Redesigning a minibinder against a barstar domain-containing protein

The target is a barstar (barnase inhibitor) domain-containing protein from Actinomycetes.

Target sequence: MDIDHHGAAAVRTGVQRGHRAFSEPVSDPRAGYSAVMTNSKLTVDLRGRRIETLDDFWDAVTEPCGLPEWFGRNLDAWSDTIHTRGISEEIDRHDILVVHVEHRGLFDKNHHEGQILADIFDGDQNQLVVHVGA

Starting binder sequence: RLMEEFRRFFREDPEFGRRFFEVLYAAQEENPGMSRREIVEFIAEELGFDLEEVLEADEDDPRYRSFREAFERRFPELLERILRRLRRRR

In silico complex, binder last:
């Protein structure tokens, strides 16, 4: 370890894809090109689910967000996932995440942890839509 | 805050990001008394790097590339060793 200052690191943007029309089952990367151009929003609709605790929320988002088995299951891990990125391929494939929840349970105004979770969403790239209504 | 400094790296190298977080969360679970910064410093020191120098590097910096390559080369062994050592501290 004999380097003690800055240098130039190579930019790694290994998400470049081909331009050709895709076809399956013949393995062709053209599908990746189309997906990047046409779908920039991941919508996760959790209405109708019983979400009373943070654990209920983690359970609810695991499948639709493609969270790995080692996901940290805490507020810091959620912030890492939606802001830092690099944890969920499904989320990272989209520019925008939108999560829909009901105004009850965890997301009731009297639930402190729900308020902290809601504040982690930024309202721009990562949106939480809390639906009032019974 | 610390993970915000890594965001630019993970954006360019998403597979590195996934492995890095996997090691981080495993270490946090096995030793909840250690801060995230202490764990990341431990990882950097295990690989022979000074965390502050890595954090100051641009994504084009050979220092960052060396750190990432060392991490990825040693990832399976690193994960097992960190869990074993942190488990002993509990």
């Amino acid at each position: 370890m004999d380097i003690d200052h800055h240098g130039a690191a190579a930019v790694r943007t290994g998400v470049q894809r081909g331009h050709r029309a895709f076809s399956e089952p013949v393995s062709d990367p053209r599908a990746g090109y189309s997906a990047v151009m046409t779908n920039s929003k991941l919508t996760v609709d959790l209405r109708g689910r019983r979400i009373e605790t943070l654990d209920d929320f983690w359970d609810a988002v695991t499948e639709p967000c493609g969270l790995p088995e080692w996901f940290g299951r805490n507020l810091d891990a959620w912030s890492d996932t939606i802001h830092t990125r690099g944890i969920s391929e499904e989320i990272d494939r989209h520019d925008i995440l939108v999560v829909h929840v009901e105004h009850r349970g965890l997301f009731d105004k009297n639930h402190h942890e729900g308020q902290i979770l809601a504040d982690i969403f930024d309202g721009d790239q990562n949106q939480l839509v809390v639906h009032v209504g019974a | 805050r610390l993970m915000e400094e890594f965001r630019r790296f993970f954006r360019e190298d998403p597979e590195f990001g996934r492995r890095f977080f996997e090691v981080l969360y495993a270490a946090q679970e096995e030793n909840p008394g250690m801060s995230r910064r202490e764990i990341v410093e431990f990882i950097a020191e295990e690989l022979g790097f000074d965390l502050e120098e890595v954090l100051e590097a641009d994504e084009d910096d050979p220092r960052y590339r060396s750190f990432r390559e060392a991490f990825e080369r040693r990832f399976p062994e690193l994960l097992e060793r960190i869990l074993r050592r942190l488990r002993r501290r509990r």

Every structure and every effect on binding described here comes from computation, and none has been measured in an experiment.

We begin with the starting binder as our reference and try Arg7→Glu + Glu59→Leu. Arg7, in the binder's first helix, lies against the target's His83 and Thr84 and hydrogen-bonds to the His83 backbone, while Glu59 sits in a loop with no lasting target contact. Against the target, this variant is predicted to perform far worse than the reference. No reliable bound arrangement emerges. Glutamate cannot donate a hydrogen bond as arginine does, which is a plausible cause, although the loop replacement may contribute.

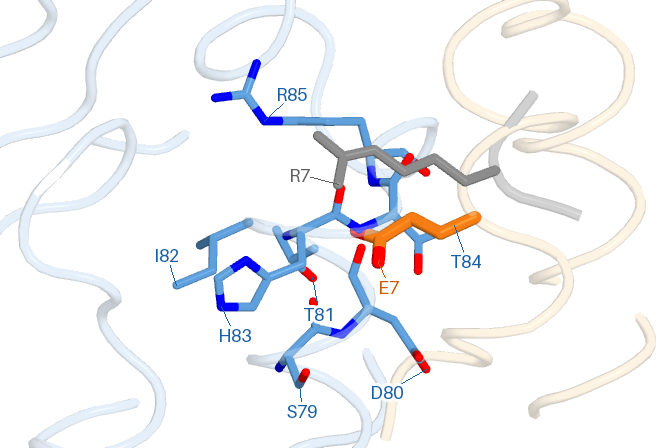
Arg7→Glu overlaid on the reference pose near target His83 and Thr84, with the old side chain gray, the new one orange and target residues blue. The close-ups each come from a single predicted structure, whose polar contacts are dashed; some don't hold up in repeat predictions, and the text doesn't count them.

The second trial is Arg7→Glu + Glu22→Arg. It changes the same partner of target His83, along with a second-helix residue that rests on target Trp70. With this pair, predicted binding comes out much weaker than for the reference, and the binder's placement is uncertain. Suspicion falls on Glu7, common to both trials, though neither tests it alone.

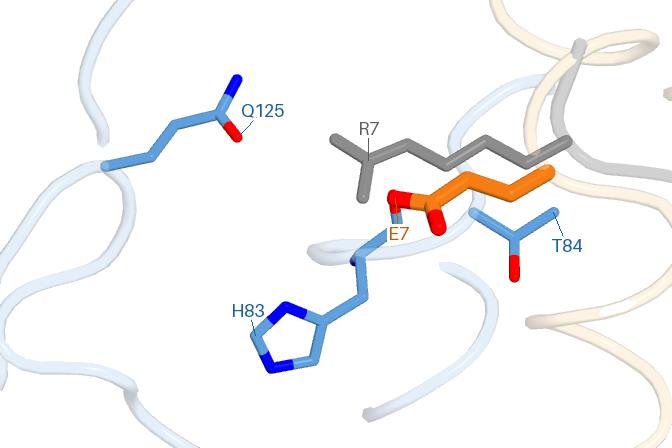
Arg7→Glu overlaid on the reference pose, with target His83, Thr84 and Gln125.

Now take Arg7→Tyr + Arg36→Lys. Arg7 holds the target's His83 backbone, and Arg36, in the binder's third helix, touches target Asp76 and forms a salt bridge with Asp80. In the model, this variant behaves as a severely compromised binder, without a well-defined complex. Lysine keeps the positive charge, so tyrosine is the more drastic change chemically, but we cannot separate their effects.

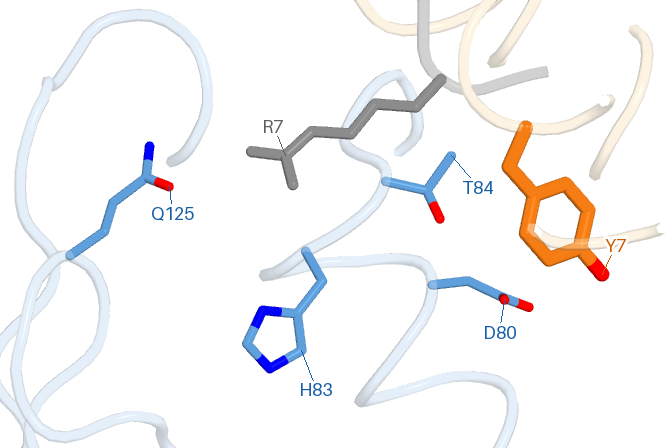
Arg7→Tyr superimposed on the reference pose, with target Asp80, His83 and Thr84.

Next comes Phe10→Ser + Asp60→Ile + Asp61→His + Arg68→Glu. Of these binder residues, only Phe10 in the first helix consistently touches the target, at Thr84. With all four in place, the binder is predicted to underperform the reference by a wide margin. It finds no convincing position on the target. Serine is probably too small and polar to cover Thr84 as the ring does, and the other replacements may disturb the binder's own fold.

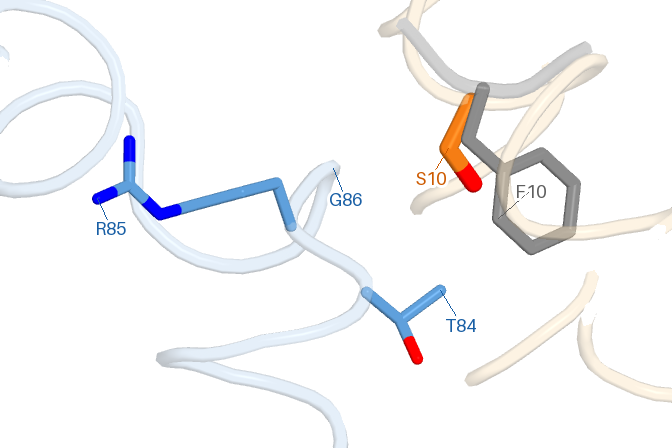
Phe10→Ser, with target Thr84, Arg85 and Gly86.

We turn to Tyr25→Lys + Leu47→Thr. The binder's Tyr25, in the second helix, nestles among target Trp70, Phe71, Gly72, Ala77 and Ile87 and hydrogen-bonds to Asp80. Its Leu47 has no regular partner on the target. This variant performs far worse than the reference in the prediction, and no dependable pose remains. Lysine might in principle pair with Asp80, but this site seems to call for a broad ring with a polar tip. Losing leucine could also loosen the binder's third helix.

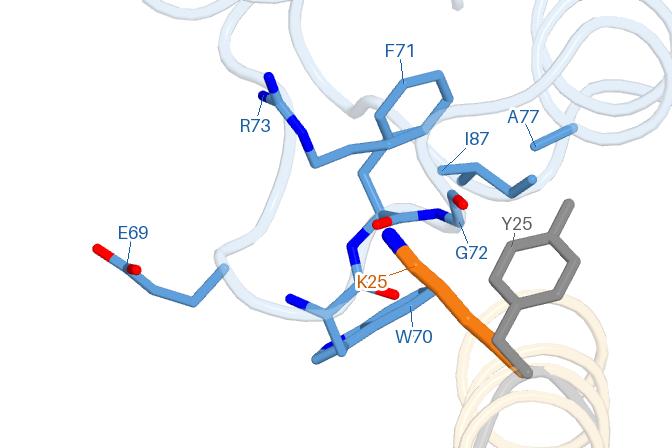
Tyr25→Lys overlaid on the reference pose, among target Trp70, Phe71, Gly72, Ala77 and Ile87.

The sixth trial is Glu22→Trp + Pro76→Glu. Glu22 leans on target Trp70, while Pro76, in the binder's fifth helix, makes no sustained contact. With these replacements, computed binding comes out stronger than for the reference. The new Trp22 still meets Trp70, the binder shifts on the target, and its Arg7 stops resting against His83 while keeping the hydrogen bond. An indole may cover Trp70 better than a carboxylate does, and removing proline may steady the helix. Either could be responsible, and both go forward into the new reference.

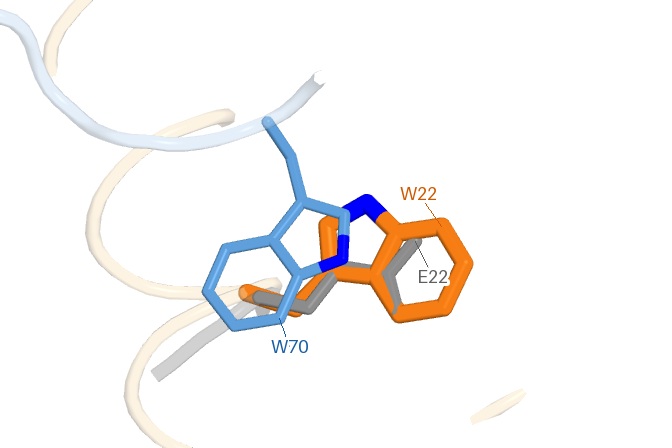
Glu22→Trp beside target Trp70.

From there we try Arg7→Tyr + Arg36→Tyr. The first arginine bonds to the target's His83 backbone and touches Thr84, and the second pairs with Asp80. The modelled variant behaves as a much poorer binder than the reference, with no trustworthy docking. Tyrosine cannot form a salt bridge, and its rigid ring is probably a poor substitute for arginine's flexible reach.

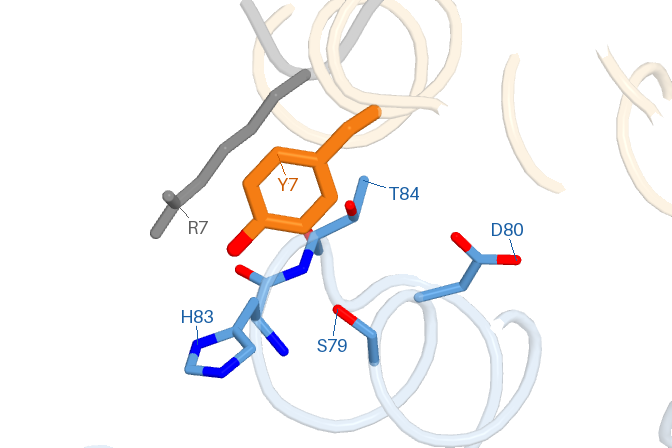
Arg7→Tyr placed on the reference pose, with target Ser79, Asp80, His83 and Thr84.

Consider now Glu4→Arg + Glu5→Arg + Phe16→Leu + Trp22→Arg. The binder's Trp22 lies against target Trp70, and the other three have no persistent contacts. With this set in place, the binder is predicted to outbind the reference. Arg4 now reaches target His83 and Arg22 keeps the Trp70 contact, while Arg5 and Leu16 stay unengaged. Arginine can lie flat against aromatic rings, and a more positive binder may suit a site carrying Asp76, Asp80 and Glu89. We cannot credit any single replacement, and all four join the reference.

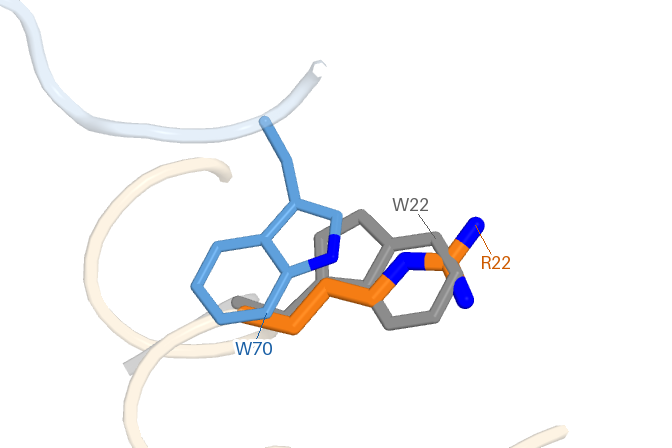
Trp22→Arg beside target Trp70.

The ninth trial is Phe21→Tyr + Arg22→Asp. Both second-helix residues touch target Trp70, and Phe21 also meets the target's Asp80, Thr84 and Ile87. Against the target, the variant is expected to perform far worse than the reference. Its binding geometry is unresolved. The added hydroxyl may be hard to accommodate, and aspartate offers Trp70 little surface while bringing negative charge toward an acidic site.

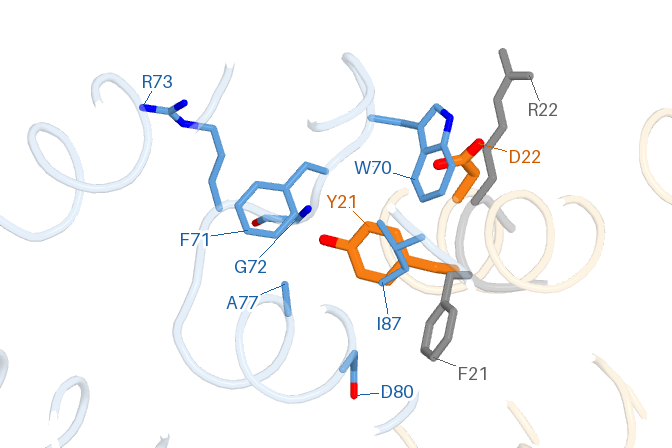
Phe21→Tyr + Arg22→Asp overlaid on the reference pose, with target Trp70, Asp80 and Ile87.

Next is Arg7→Tyr + Arg18→Tyr + Phe21→Trp + Arg22→Val. In the reference, the binder's Arg18 rests on target Trp70, hydrogen-bonds to the Ile87 backbone and makes a main-chain bond with Gly86. Arg7 holds target His83, Phe21 sits between target Trp70 and Thr84, and Arg22 flanks Trp70. Predicted binding comes out far weaker than for the reference, and no clear pose survives. Larger rings probably do not make up for three lost arginines, but too much changes to assign blame.

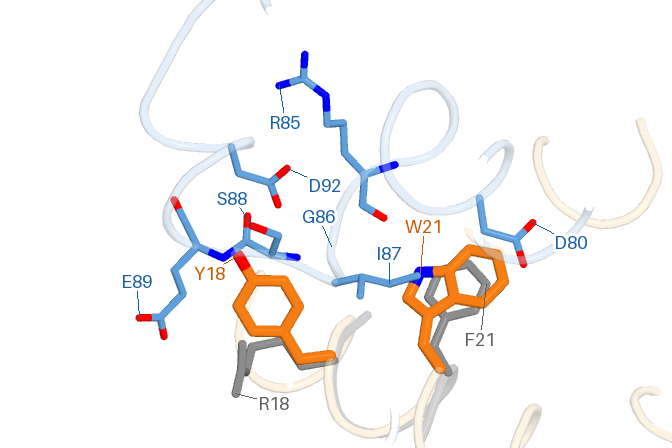
Phe21→Trp + Arg18→Tyr superimposed on the reference pose, with target Asp80, Gly86, Ile87 and Glu89.

With Arg4→Ser + Tyr25→Leu, we change a partner of target His83 and the ring that spans target Trp70, Ala77 and Asp80. This variant behaves, by computation, as a badly compromised binder, and it cannot be placed with confidence. Leucine is hydrophobic but has neither the flat face nor the hydroxyl of tyrosine. That reading agrees with the earlier lysine result, although shortening the binder's Arg4 may cost something too.

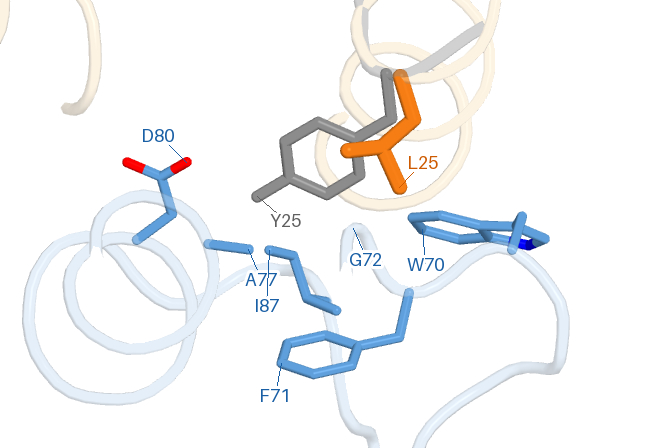
Tyr25→Leu overlaid on the reference pose, among target Trp70, Phe71, Gly72, Ala77, Asp80 and Ile87.

The twelfth trial is Arg18→Gln + Arg22→Phe. Both arginines lie on target Trp70, and Arg18 also bonds to the target loop at Gly86 and Ile87. With these in place, the binder is predicted to fall far short of the reference. Both new residues still touch Trp70, and Gln18 keeps the bond to Ile87, but the Gly86 bond disappears and the binder's Tyr25 loses touch with target Phe71. These modest changes hardly explain so large a drop, so the loss of positive charge may matter as well.

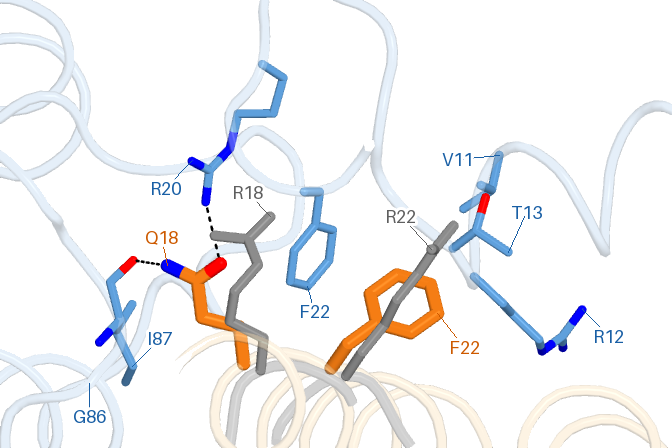
Arg18→Gln + Arg22→Phe, with the reference binder laid onto the variant's pose and target residues including Arg12, Arg20, Gly86 and Ile87.

Now we try Met3→Ala + Arg4→Ala + Arg7→Glu + Arg18→His. The binder's Met3 only grazes target Asp80 and Thr84, Arg4 and Arg7 engage target His83, and Arg18 links target Trp70 with Gly86 and Ile87. The variant performs far worse than the reference in the model, leaving no credible complex to inspect. It plausibly gives up attachments on two helices at once, along with much of its attraction to the acidic surface.

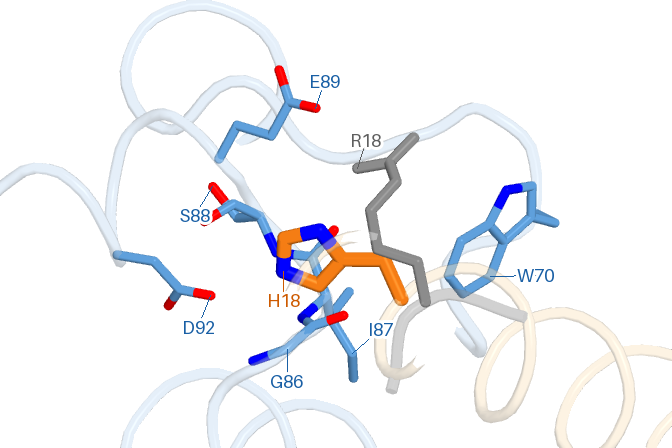
Arg18→His placed on the reference pose, with target Trp70, Gly86, Ile87 and Glu89.

Then comes Met3→Ala + Arg4→Glu + Gly17→Gln + Arg36→His. Met3 brushes target Asp80 and Thr84, Gly17 brushes target Gly86, Arg4 lies on target His83, and Arg36 meets target Asp76 and Asp80. Here computed binding comes out much weaker than for the reference, with no settled pose. Histidine is short and mostly neutral, so it is unlikely to preserve the Asp80 salt bridge. Glutamate adds negative charge, and a side chain at binder position 17 might crowd the target loop.

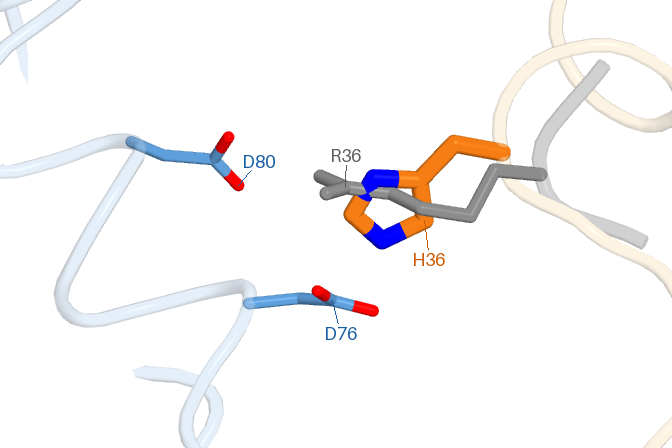
Arg36→His overlaid on the reference pose, with target Asp76 and Asp80.

The fifteenth trial is Phe42→Ala + Glu77→Thr, in the binder's third and fifth helices. Neither residue is in regular contact with the target. In the prediction, this variant behaves as an improved binder, and it becomes the reference. The new side chains also stay off the target, but contacts change elsewhere. The binder's Arg4 gains a backbone hydrogen bond to target Thr84, and Arg18 gains a salt bridge with target Glu89. Less favorably, Arg7 comes near the target's positive Arg85, and Arg36 no longer presses against target Asp76, though their charges pair. Perhaps the helices settle differently, but the contacts do not reveal how, or which replacement matters.

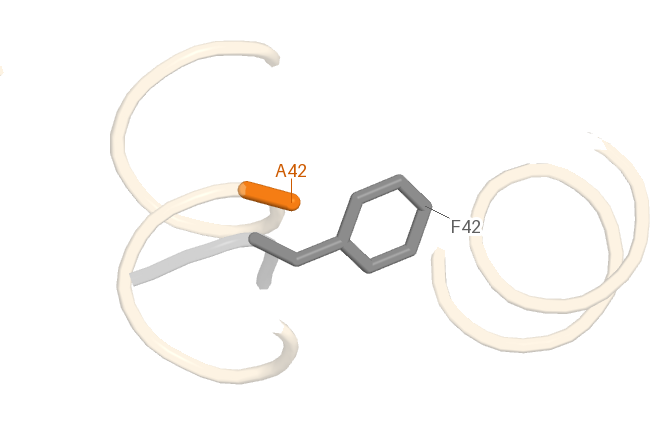
Phe42→Ala, with the earlier binder laid onto the variant's pose and no target residue near enough to draw.

Next we take Glu12→Pro + Glu72→Arg, in the binder's first and fifth helices, again without lasting target contacts. With these in place, the binder is expected to underperform the reference, though less drastically than in the earlier losses. Neither new residue engages the target, so the contacts offer no explanation. Proline may distort the first helix, which carries several interface residues.

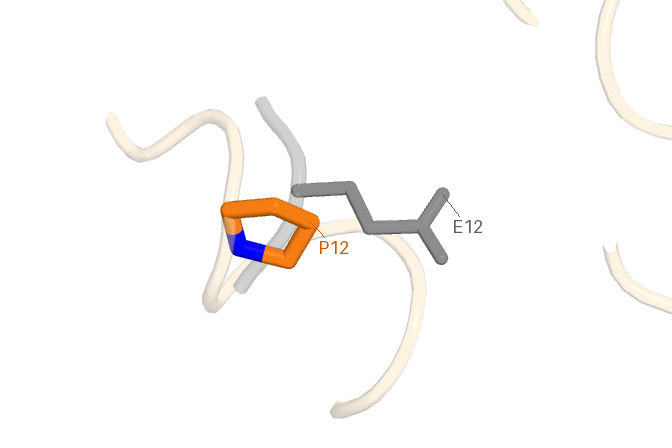
Glu12→Pro, with no target residue near enough to draw.

Another trial combines Arg4→Met + Arg36→Gln. Arg4 touches target His83 and bonds to Thr84, while Arg36 forms salt bridges with target Asp76 and Asp80. Against the target, the variant is predicted to perform far worse than the reference, and its position becomes uncertain. Both new side chains are fairly long but neutral, suggesting that reach without charge is not enough at one or both positions.

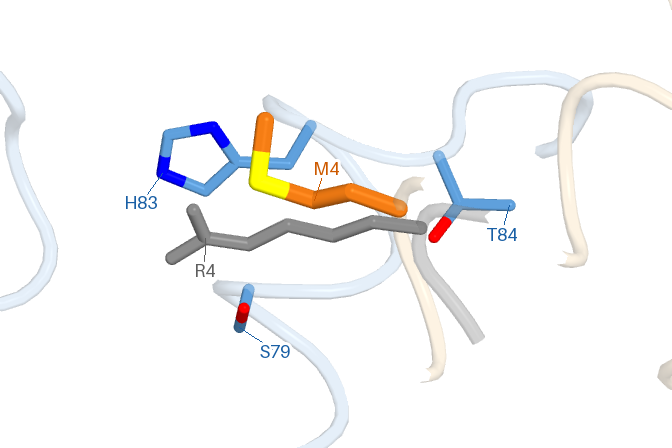
Arg4→Met superimposed on the reference pose, with target Ser79, His83 and Thr84.

Now consider Arg4→Ala + Arg7→Ala + Phe21→Trp + Arg36→Lys. The first two residues hold target His83 and Thr84, Phe21 sits among target Trp70, Asp80, Thr84 and Ile87, and Arg36 pairs with target Asp76 and Asp80. The modelled variant behaves as a greatly weakened binder. Yet Lys36 keeps both salt bridges, and Trp21 keeps the old ring's partners while adding target Gly86 and a hydrogen bond to the Arg85 backbone. Meanwhile Ala4 loses contact, Ala7 retains only target Thr84, and the binder's Tyr25 slips off target Gly72. Releasing His83 is a likely cost, and the extra tryptophan contacts do not appear to repay it.

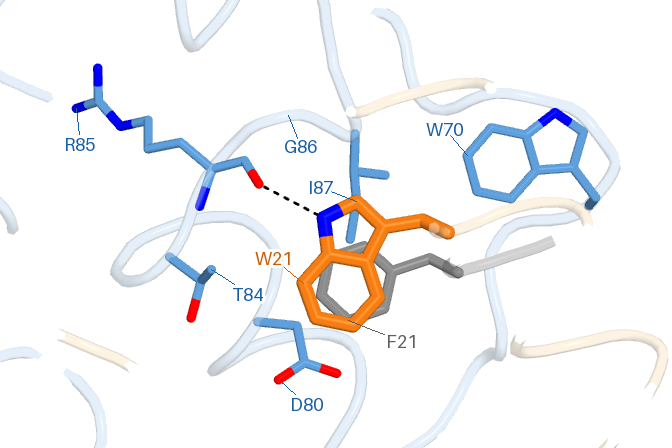
Phe21→Trp among target Trp70, Asp80, Thr84, Arg85, Gly86 and Ile87.

The best design overall is therefore that of the fifteenth trial, predicted to bind far better than the start and with a confidently modelled interface. It carries Glu4→Arg + Glu5→Arg + Phe16→Leu + Glu22→Arg + Phe42→Ala + Pro76→Glu + Glu77→Thr.

Final binder sequence: RLMRRFRRFFREDPELGRRFFRVLYAAQEENPGMSRREIVEAIAEELGFDLEEVLEADEDDPRYRSFREAFERRFETLLERILRRLRRRR

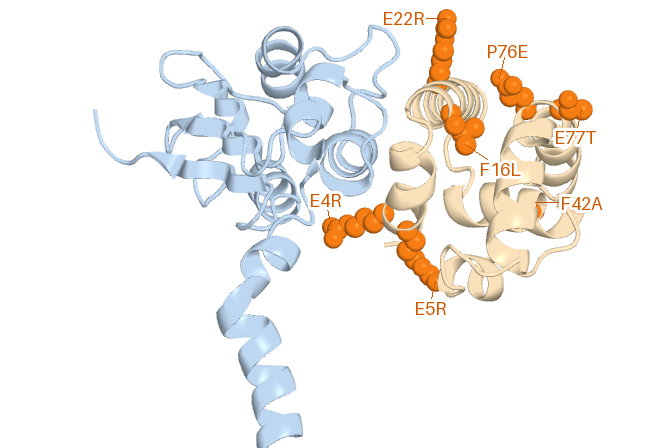
The whole final complex, with the target pale blue, the binder pale orange and side chains that differ from the start as orange spheres.

So what does this target want? Because every trial changes several residues, preferences at single positions remain inferences. The predictions favor an aromatic center on the binder's second helix: phenylalanine at 21 against target Trp70, Asp80, Thr84 and Ile87, and tyrosine at 25, which shares Trp70 and Ile87 and hydrogen-bonds to Asp80. The binder's Phe10 and Met3 add support at target Thr84.

Around that center, the predictions favor long, positive side chains. The binder's Arg4 and Arg7 hold target His83 and Thr84, Arg18 engages target Trp70, Gly86, Ile87 and Glu89, and Arg36 pairs with target Asp76 and Asp80. Lysine can make those last bridges, but it appears only in variants that fare far worse. Binder position 22 reaches Trp70 with several kinds of side chain, with tryptophan and arginine each appearing in an improved design.

The predictions argue against trading the arginines at 4, 7, 18 and 36 for acidic or neutral residues, against replacing the central rings and, more tentatively, against proline in a helix. They favor keeping those anchors while exploring the rim and the supporting helices, where even residues that do not touch the target can change the computed fit.